Designing a minibinder for calmodulin

The target is calmodulin, with this sequence: MSSNQYDSQASTNYKEAFALFDKRGNGRVTVDSLGDLLRACGQNPTLSEIKDLEQNAGSEFDFETFQRILNRPGGFRDPGEPEEYCRGFQVFDKDMTGFIGVGQIKYILTNLGEKMSEDEVDELLKAVDTSSGQVNYTDLVRTILAN

The starting minibinder has this sequence: SLSMREKGVSKMFFIADIVRKLKGKTVDEQKKILEGFVKKHPGQKILIGYTLLGVLAMEKGIKDKKELVSQLDNYKSVFDEKDKKEIEKVVEKQ

Computed backbone of the complex, before any changes:
């Protein structure tokens, strides 16, 4: 009587998410939607992981195939160590102070890539010290990674 | 919220992945890597270019904004003059 790792409510939620991406209503989702579907289900795969998973999924996949991908070892893992993310922000810290300007962080988060709202960014920044006009980006990364 | 965390994590991963793959590479190697990122994520082209400039600033010790933006002239196969102008606007706002 072993569990398949999930209760029936969790499986129902994933089925509902899958159905939203099944645009033709034929029980299949196109592979180019795999990353977005995984993120809708609470995962945060890297671009490299998504590329690897797409190669194994075919041009379209059904819910059974998606469920195997979702339940892969490490799928629901934490997104990584804070140091890995800090290396990304380090390239904007020219003097290697450990800090980036509040304005620069806000601009990156609200205007580039997948945009966050100013309210989301303001709420995020409440958890770190911004009184100097600068942000300790190690603290910021830890805040973003927290629960 | 979960949505805020998800967006933050995704963006941090993307930036970090670009940095990791570009660091220590030649210009020709970087062009190939950048073409891959831009092809896969055309809507994030400006972020990719801005992150490239961050890498170059760190590796070459470039402090002057105009000198930094001029580095894009070595990457014209990836970033055209329209892209360069948009990236320049991002740099100037910092």
């Amino acid at each position: 009587m072993s569990s398949n790792q999930y209760d029936s409510q969790a499986s129902t939620n994933y089925k509902e998410a899958f159905a939203l991406f099944d645009k033709r209503g034929n029980g299949r989702v196109t592979v180019d939607s795999l990353g977005d579907l995984l993120r809708a289900c609470g995962q945060n795969p890297t671009l490299s992981e998504i590329k690897d998973l797409e190669q194994n999924a075919g041009s379209e996949f059904d819910f059974e195939t998606f469920q195997r991908i979702l339940n892969r070892p490490g799928g629901f893992r934490d997104p990584g160590e804070p140091e890995e993310y800090c290396r990304g922000f380090q390239v904007f810290d020219k003097d290697m102070t450990g800090f980036i300007g509040v304005g620069q962080i806000k601009y990156i988060l609200t205007n580039l890539g997948e945009k966050m709202s100013e309210d989301e960014v303001d709420e995020l920044l409440k958890a770190v010290d911004t009184s100097s006009g600068q942000v300790n980006y190690t603290d910021l990364v830890r805040t973003i990674l927290a629960n | 919220s979960l949505s805020m965390r998800e967006k933050g994590v995704s963006k941090m991963f993307f930036i970090a992945d670009i940095v990791r793959k570009l660091k220590g590479k030649t210009v020709d190697e970087q062009k190939k890597i950048l073409e891959g990122f831009v092809k896969k994520h055309p809507g994030q082209k400006i972020l990719i270019g801005y992150t490239l400039l961050g890498v170059l600033a760190m590796e070459k010790g470039i402090k002057d904004k105009k000198e930094l933006v001029s580095q894009l002239d070595n990457y014209k196969s990836v970033f055209d003059e329209k892209d360069k102008k948009e990236i320049e606007k991002v740099v100037e706002k910092q």

All structures and binding changes described here are computed predictions, not laboratory measurements.

1. What happens when Met4→Glu and Lys7→Phe are made together in the binder's first helix? Predicted affinity falls. Originally, Met4 rests against target Glu120 and Leu124, while Lys7 touches target Met116 and forms a salt bridge with Glu120. The variant cannot be placed with confidence, so its contacts are unknown. Removing a positive charge and adding a negative one near Glu120 may be the trouble, but neither swap can be blamed alone. The starting design stays.

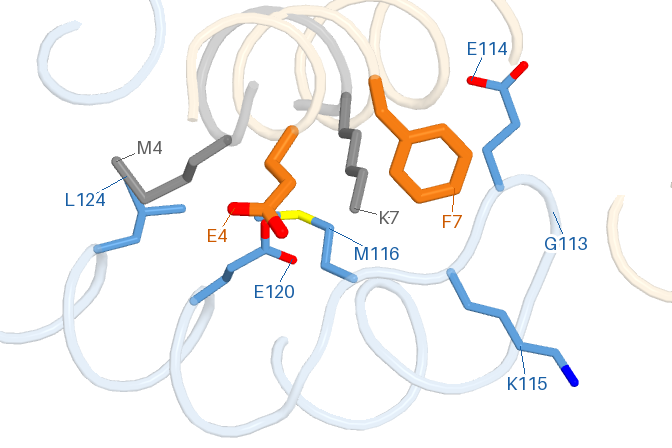
Met4→Glu and Lys7→Phe overlaid on the earlier pose near target Met116, Glu120 and Leu124, with old side chains gray, new ones orange and target residues blue. In every panel, a dashed line is a polar contact in that particular model; the discussion ignores those that don't recur across predictions.

2. Does Gln94→Thr, at the binder's C-terminus, make a difference? Predicted affinity holds about level. The shorter threonine keeps glutamine's contact with target Gln104 and adds Tyr107, while binder Ile46 meets target Leu112. The extra contacts bring no clear benefit, and Gln94 stays.

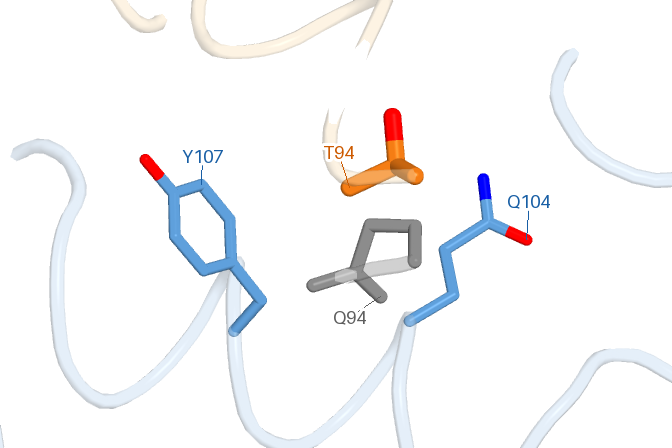
Gln94→Thr beside target Gln104 and Tyr107.

3. How does Met58→Gln in helix 3 fare? The swap is predicted to be harmless, though it is not kept. Methionine lies against target Val91, whereas the more polar glutamine only grazes Gln90, Val91 and Met96. Binder Lys11 also stops packing against target Glu114. These contacts seem to contribute little.

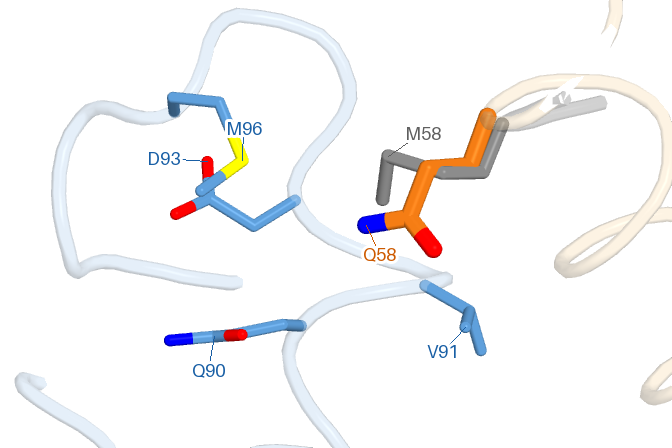
Met58→Gln near target Gln90, Val91 and Met96.

4. What does Lys11→Ala do in helix 1? Predicted affinity rises sharply, making this the best design so far. Lysine hydrogen-bonds to the target backbone at Ile108, Leu109, Leu112 and Glu114; alanine simply sits against Leu112. Binder Lys7, Met12 and Phe14 gain packing against target Glu114, Leu145 and Leu112, respectively, while binder Val9, Gln44 and Val90 lose contacts. Burying a long, charged side chain among greasy residues probably costs more than its hydrogen bonds repay.

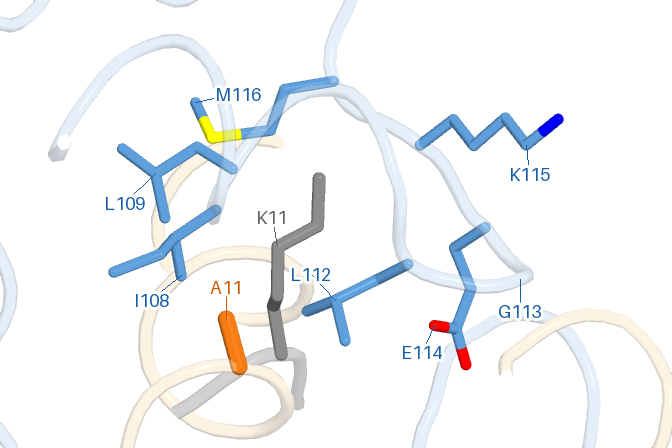
Lys11→Ala among target Ile108, Leu109, Leu112 and Glu114.

5. With Ala11 in place, what comes of Phe14→Trp, a turn along the helix? The swap is computed to be unfavorable and is dropped. Tryptophan keeps phenylalanine's contact with target Leu112 and extends to Gly113, but binder Ala11 parts from Leu112. The larger ring may prop the helix away from this surface.

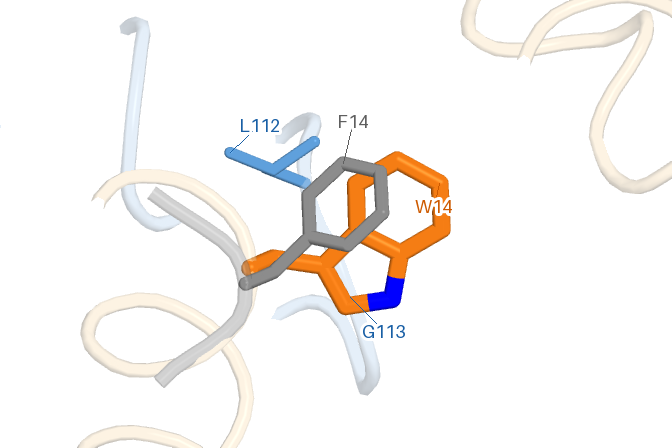
Phe14→Trp next to target Leu112 and Gly113.

6. What about Glu6→Met, early in helix 1? Predicted affinity falls steeply, so the variant is set aside. Glutamate forms a salt bridge with target Arg39 and touches Leu47, although it also lies near the target's negatively charged Asp36. Methionine contacts only Asp36. Binder Arg5 loses its hydrogen bond to the backbone of target Leu145, and binder Ala16 leaves target Glu84 and Tyr85. These losses appear to outweigh any relief from charge repulsion.

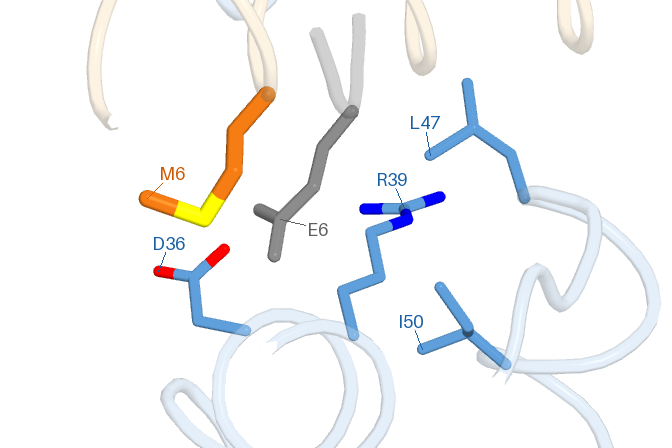
Glu6→Met with target Asp36, Arg39 and Leu47.

7. And if Glu6→Lys reverses the charge there? This is predicted to be harmful, and Glu6 stays. Lysine lies against target Arg39, putting like charges where the salt bridge was, and binder Ala16 loses target Glu84. Both swaps at this position suggest that the acid is useful, though the contacts do not clearly explain why neutral methionine fares worse than lysine.

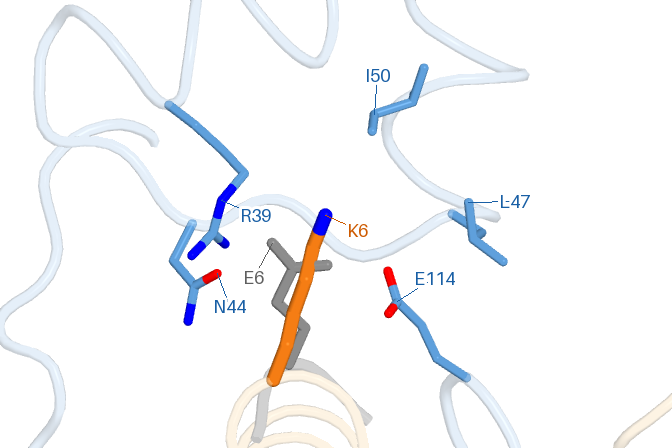
Glu6→Lys near target Arg39 and Leu47.

8. How does the design respond to Val9→Trp in helix 1? Predicted affinity falls. Valine only brushes target Tyr85, Ile144 and Leu145, while tryptophan presses against Asn44, Pro79 and Ile144. Binder Lys40 gains a salt bridge to target Asp52, and binder His41 reaches target Leu47. However, binder Arg5 loses its hydrogen bond to target Leu145, and binder Ala16 leaves target Glu84. The bulk may shift the helix out of a better position, and the swap is dropped.

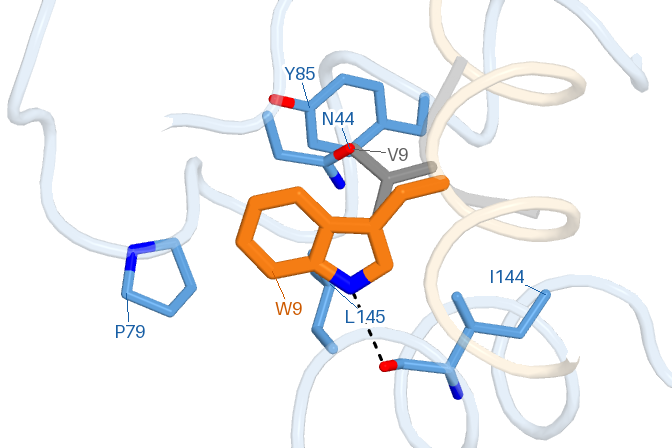
Val9→Trp among target Asn44, Pro79, Tyr85 and Ile144.

9. What follows from Leu47→Ala in the binder's third helix? The swap is computed to be favorable and joins Ala11 in the best design so far. Alanine retains leucine's contacts with target Tyr107 and Leu112, adds Asn111, and hydrogen-bonds to Tyr107 through its own backbone. Binder Ala11 trades target Leu112 for Leu109, while binder Phe14 and Gln44 reach target Gly113 and Lys115, respectively. A smaller side chain plausibly lets the helix settle closer.

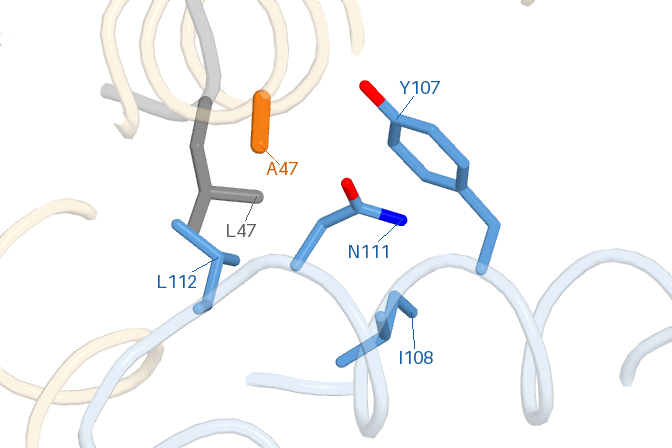
Binder Leu47→Ala against target Tyr107, Asn111 and Leu112.

10. Does Lys63→Thr, in a binder loop, change anything? Predicted affinity is essentially unchanged. Lysine forms a salt bridge with target Asp95, and threonine finds no lasting partner on the target. Water competes for exposed charges, which may be why this pairing seems dispensable. The design keeps Lys63.

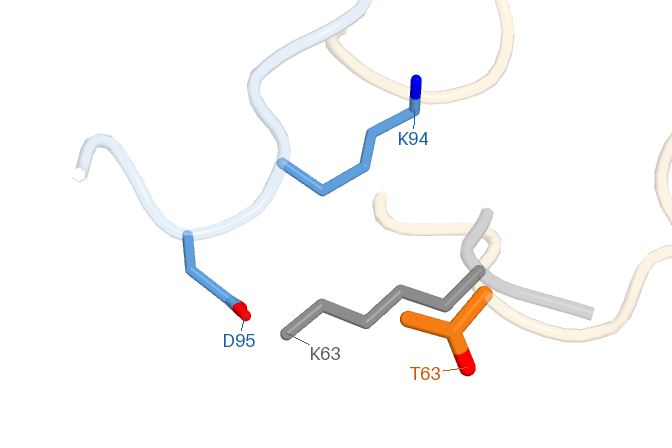
Lys63→Thr near target Lys94 and Asp95.

11. What is the effect of Phe13→Ser in helix 1? It is computed to be neutral and is not carried forward. Phenylalanine leans on target Tyr85, whereas serine hydrogen-bonds to it. Tyrosine offers both a ring and a hydroxyl group, so one kind of contact may substitute for the other.

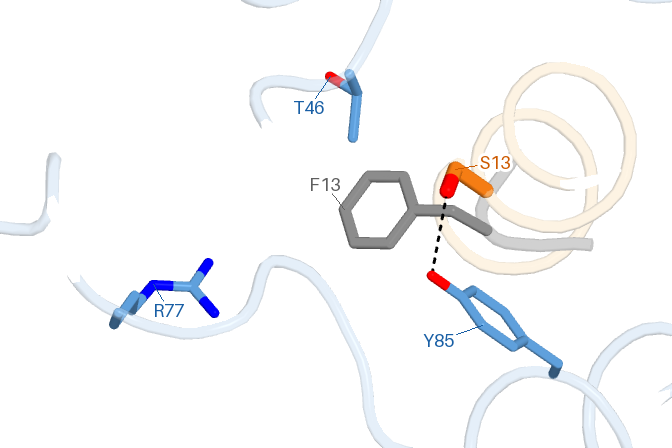
Phe13→Ser with target Arg77 and Tyr85.

12. How do Ala16→Leu in helix 1 and Ile46→Phe in helix 3 fare together? The pair is predicted to be harmless, with no clear gain. Residue 16 still touches target Glu84, and residue 46 still only skims target Tyr107. Binder Val9, Ile15 and Thr51 pick up target Asn44, Phe89 and Phe92, respectively, but the enlarged side chains themselves find no new partners. Neither swap is kept.

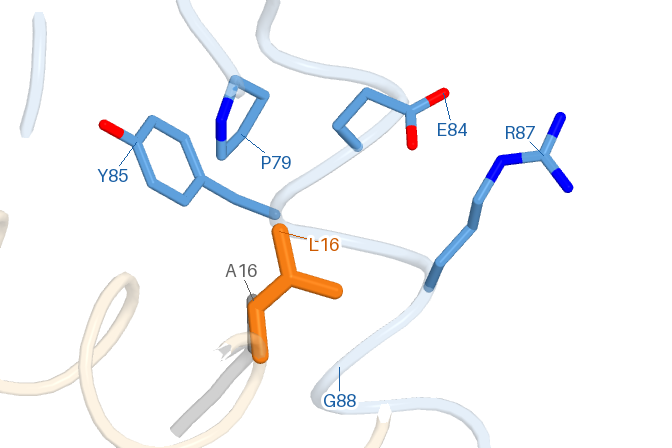
Ala16→Leu beside target Glu84, Tyr85 and Gly88.

13. What happens with Gly43→Asp, in the loop before helix 3? Predicted affinity hardly moves. Glycine makes only glancing contact with target Lys115, while aspartate forms a salt bridge to it. As at binder position 63, a charge pair on a loop seems to count for little. Gly43 remains.

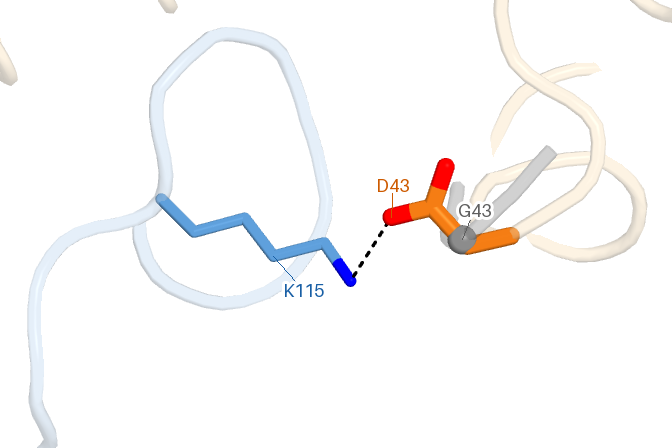
Gly43→Asp next to target Lys115.

14. Where does Tyr50→Ile in helix 3 leave the design? The variant is computed to be unfavorable, so Tyr50 stays. Tyrosine fits against target Phe92 and Tyr107 and hydrogen-bonds to Gln104; isoleucine keeps only Tyr107. Hydrogen bonds from binder Ala47 to target Tyr107 and from binder Gln94 to target Gln104 also vanish, as does binder Phe14's contact with target Gly113. Isoleucine presumably lacks the reach and polar tip that suit this site.

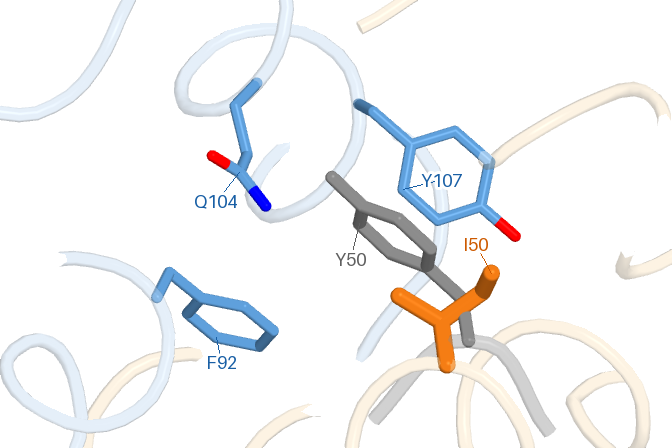
Tyr50→Ile among target Phe92, Gln104 and Tyr107.

15. What does Met12→Phe do in helix 1? It is predicted to be very harmful and is discarded. Methionine nestles among target Tyr85, Phe89, Val141, Ile144 and Leu145. Phenylalanine occupies the same pocket, exchanging Leu145 for Leu140. Binder Arg5 and Gly43 gain contacts, but target Glu84 loses both its packing with binder Ala16 and its salt bridge with binder Arg20. A rigid ring may displace the helix where flexible methionine can bend to fit.

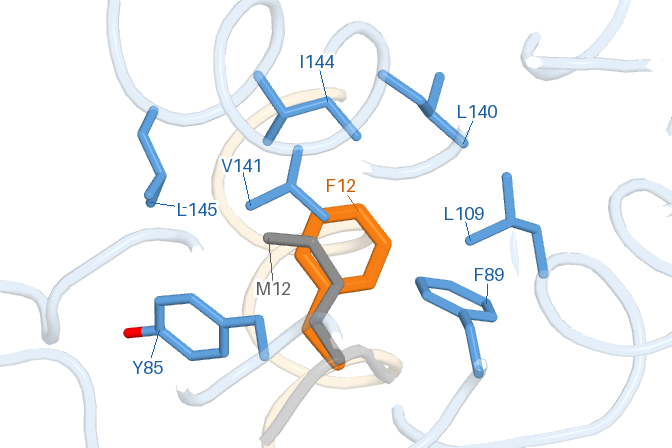
Met12→Phe surrounded by target Tyr85, Phe89, Leu140, Val141, Ile144 and Leu145.

16. What comes of pairing Phe14→Leu with Ile15→Asn in helix 1? Predicted affinity rises, and both swaps enter the best design so far. Leu14 keeps target Leu112 but gives up Gly113. Ile15 touches target Gly88, Phe92, Ile108 and Leu112; asparagine retains the last two and hydrogen-bonds to the Gly88 backbone. Binder Tyr50 gains target Ile108, while binder Met12 loses target Leu145. The new hydrogen bond or reduced crowding could be responsible, but neither swap is tested alone.

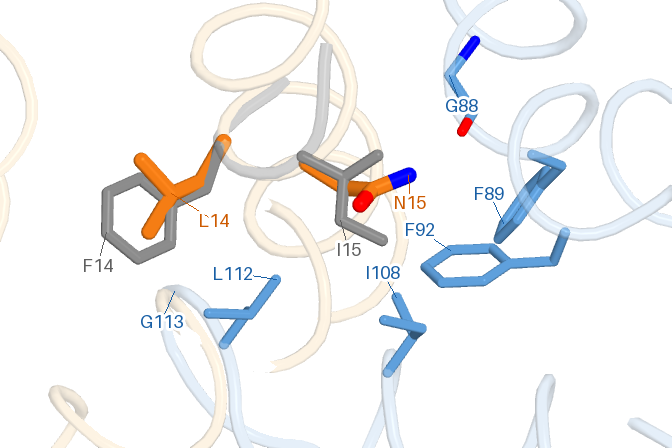
Phe14→Leu and Ile15→Asn near target Gly88, Phe92, Ile108 and Leu112.

17. How does a charge fare in helix 1 with Phe13→Glu? Predicted affinity stays about the same, and Phe13 is retained. Glutamate preserves the packing against target Tyr85 and adds a hydrogen bond to it. Together with the serine variant, this suggests a tolerant position where quite different side chains can engage the tyrosine.

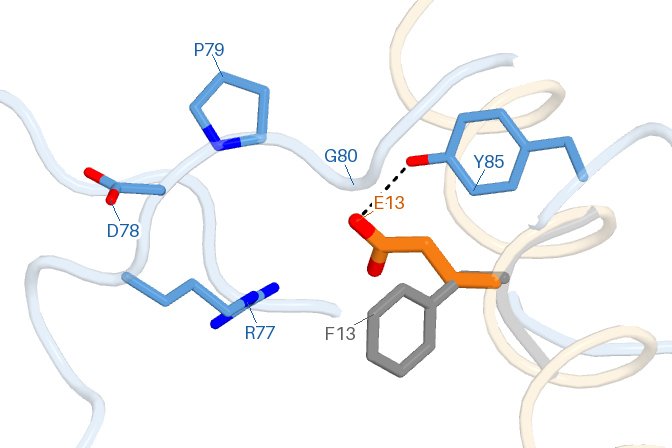
Phe13→Glu beside target Arg77, Pro79 and Tyr85.

The best design overall carries Lys11→Ala, Phe14→Leu, Ile15→Asn and Leu47→Ala, and its predicted binding is far better than that of the start. Its sequence is: SLSMREKGVSAMFLNADIVRKLKGKTVDEQKKILEGFVKKHPGQKIAIGYTLLGVLAMEKGIKDKKELVSQLDNYKSVFDEKDKKEIEKVVEKQ

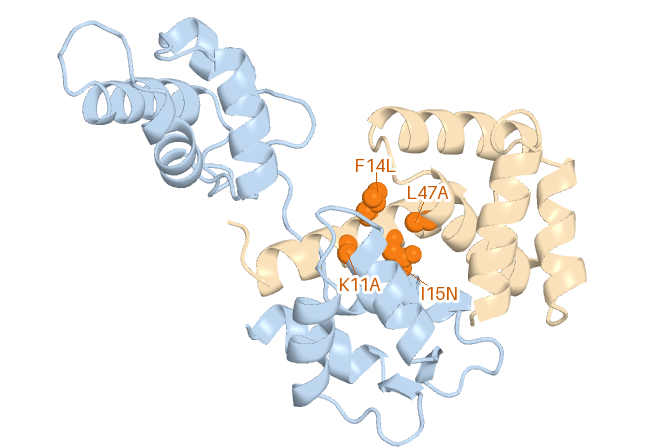
The whole final complex, with calmodulin pale blue, the binder pale orange and the side chains that differ from the start as orange spheres.

What does calmodulin want from this binder? The predictions favor a close fit of helices 1 and 3 against its hydrophobic surface. On the binder, that means flexible methionine at 12, in the pocket lined by target Tyr85, Phe89, Val141 and Ile144, and tyrosine at 50, spanning target Phe92, Gln104 and Tyr107. Small side chains are favored at binder positions 47 and especially 11, which face the target stretch from Tyr107 to Leu112. Binder Leu14 and Asn15 are favored as a pair. Glutamate is preferred at 6, although its salt bridge to target Arg39 is not among the final design's modelled contacts.

The predictions argue against lysine at binder position 11, tryptophan at 9 or 14, phenylalanine at 12, isoleucine at 50, methionine or lysine at 6, and Glu4 combined with Phe7. Positions 13, 43, 58, 63 and 94 tolerate the swaps tried, as do 16 and 46 together. Overall, the predictions favor keeping the anchors at 12 and 50 and trimming the side chains that crowd target Leu112.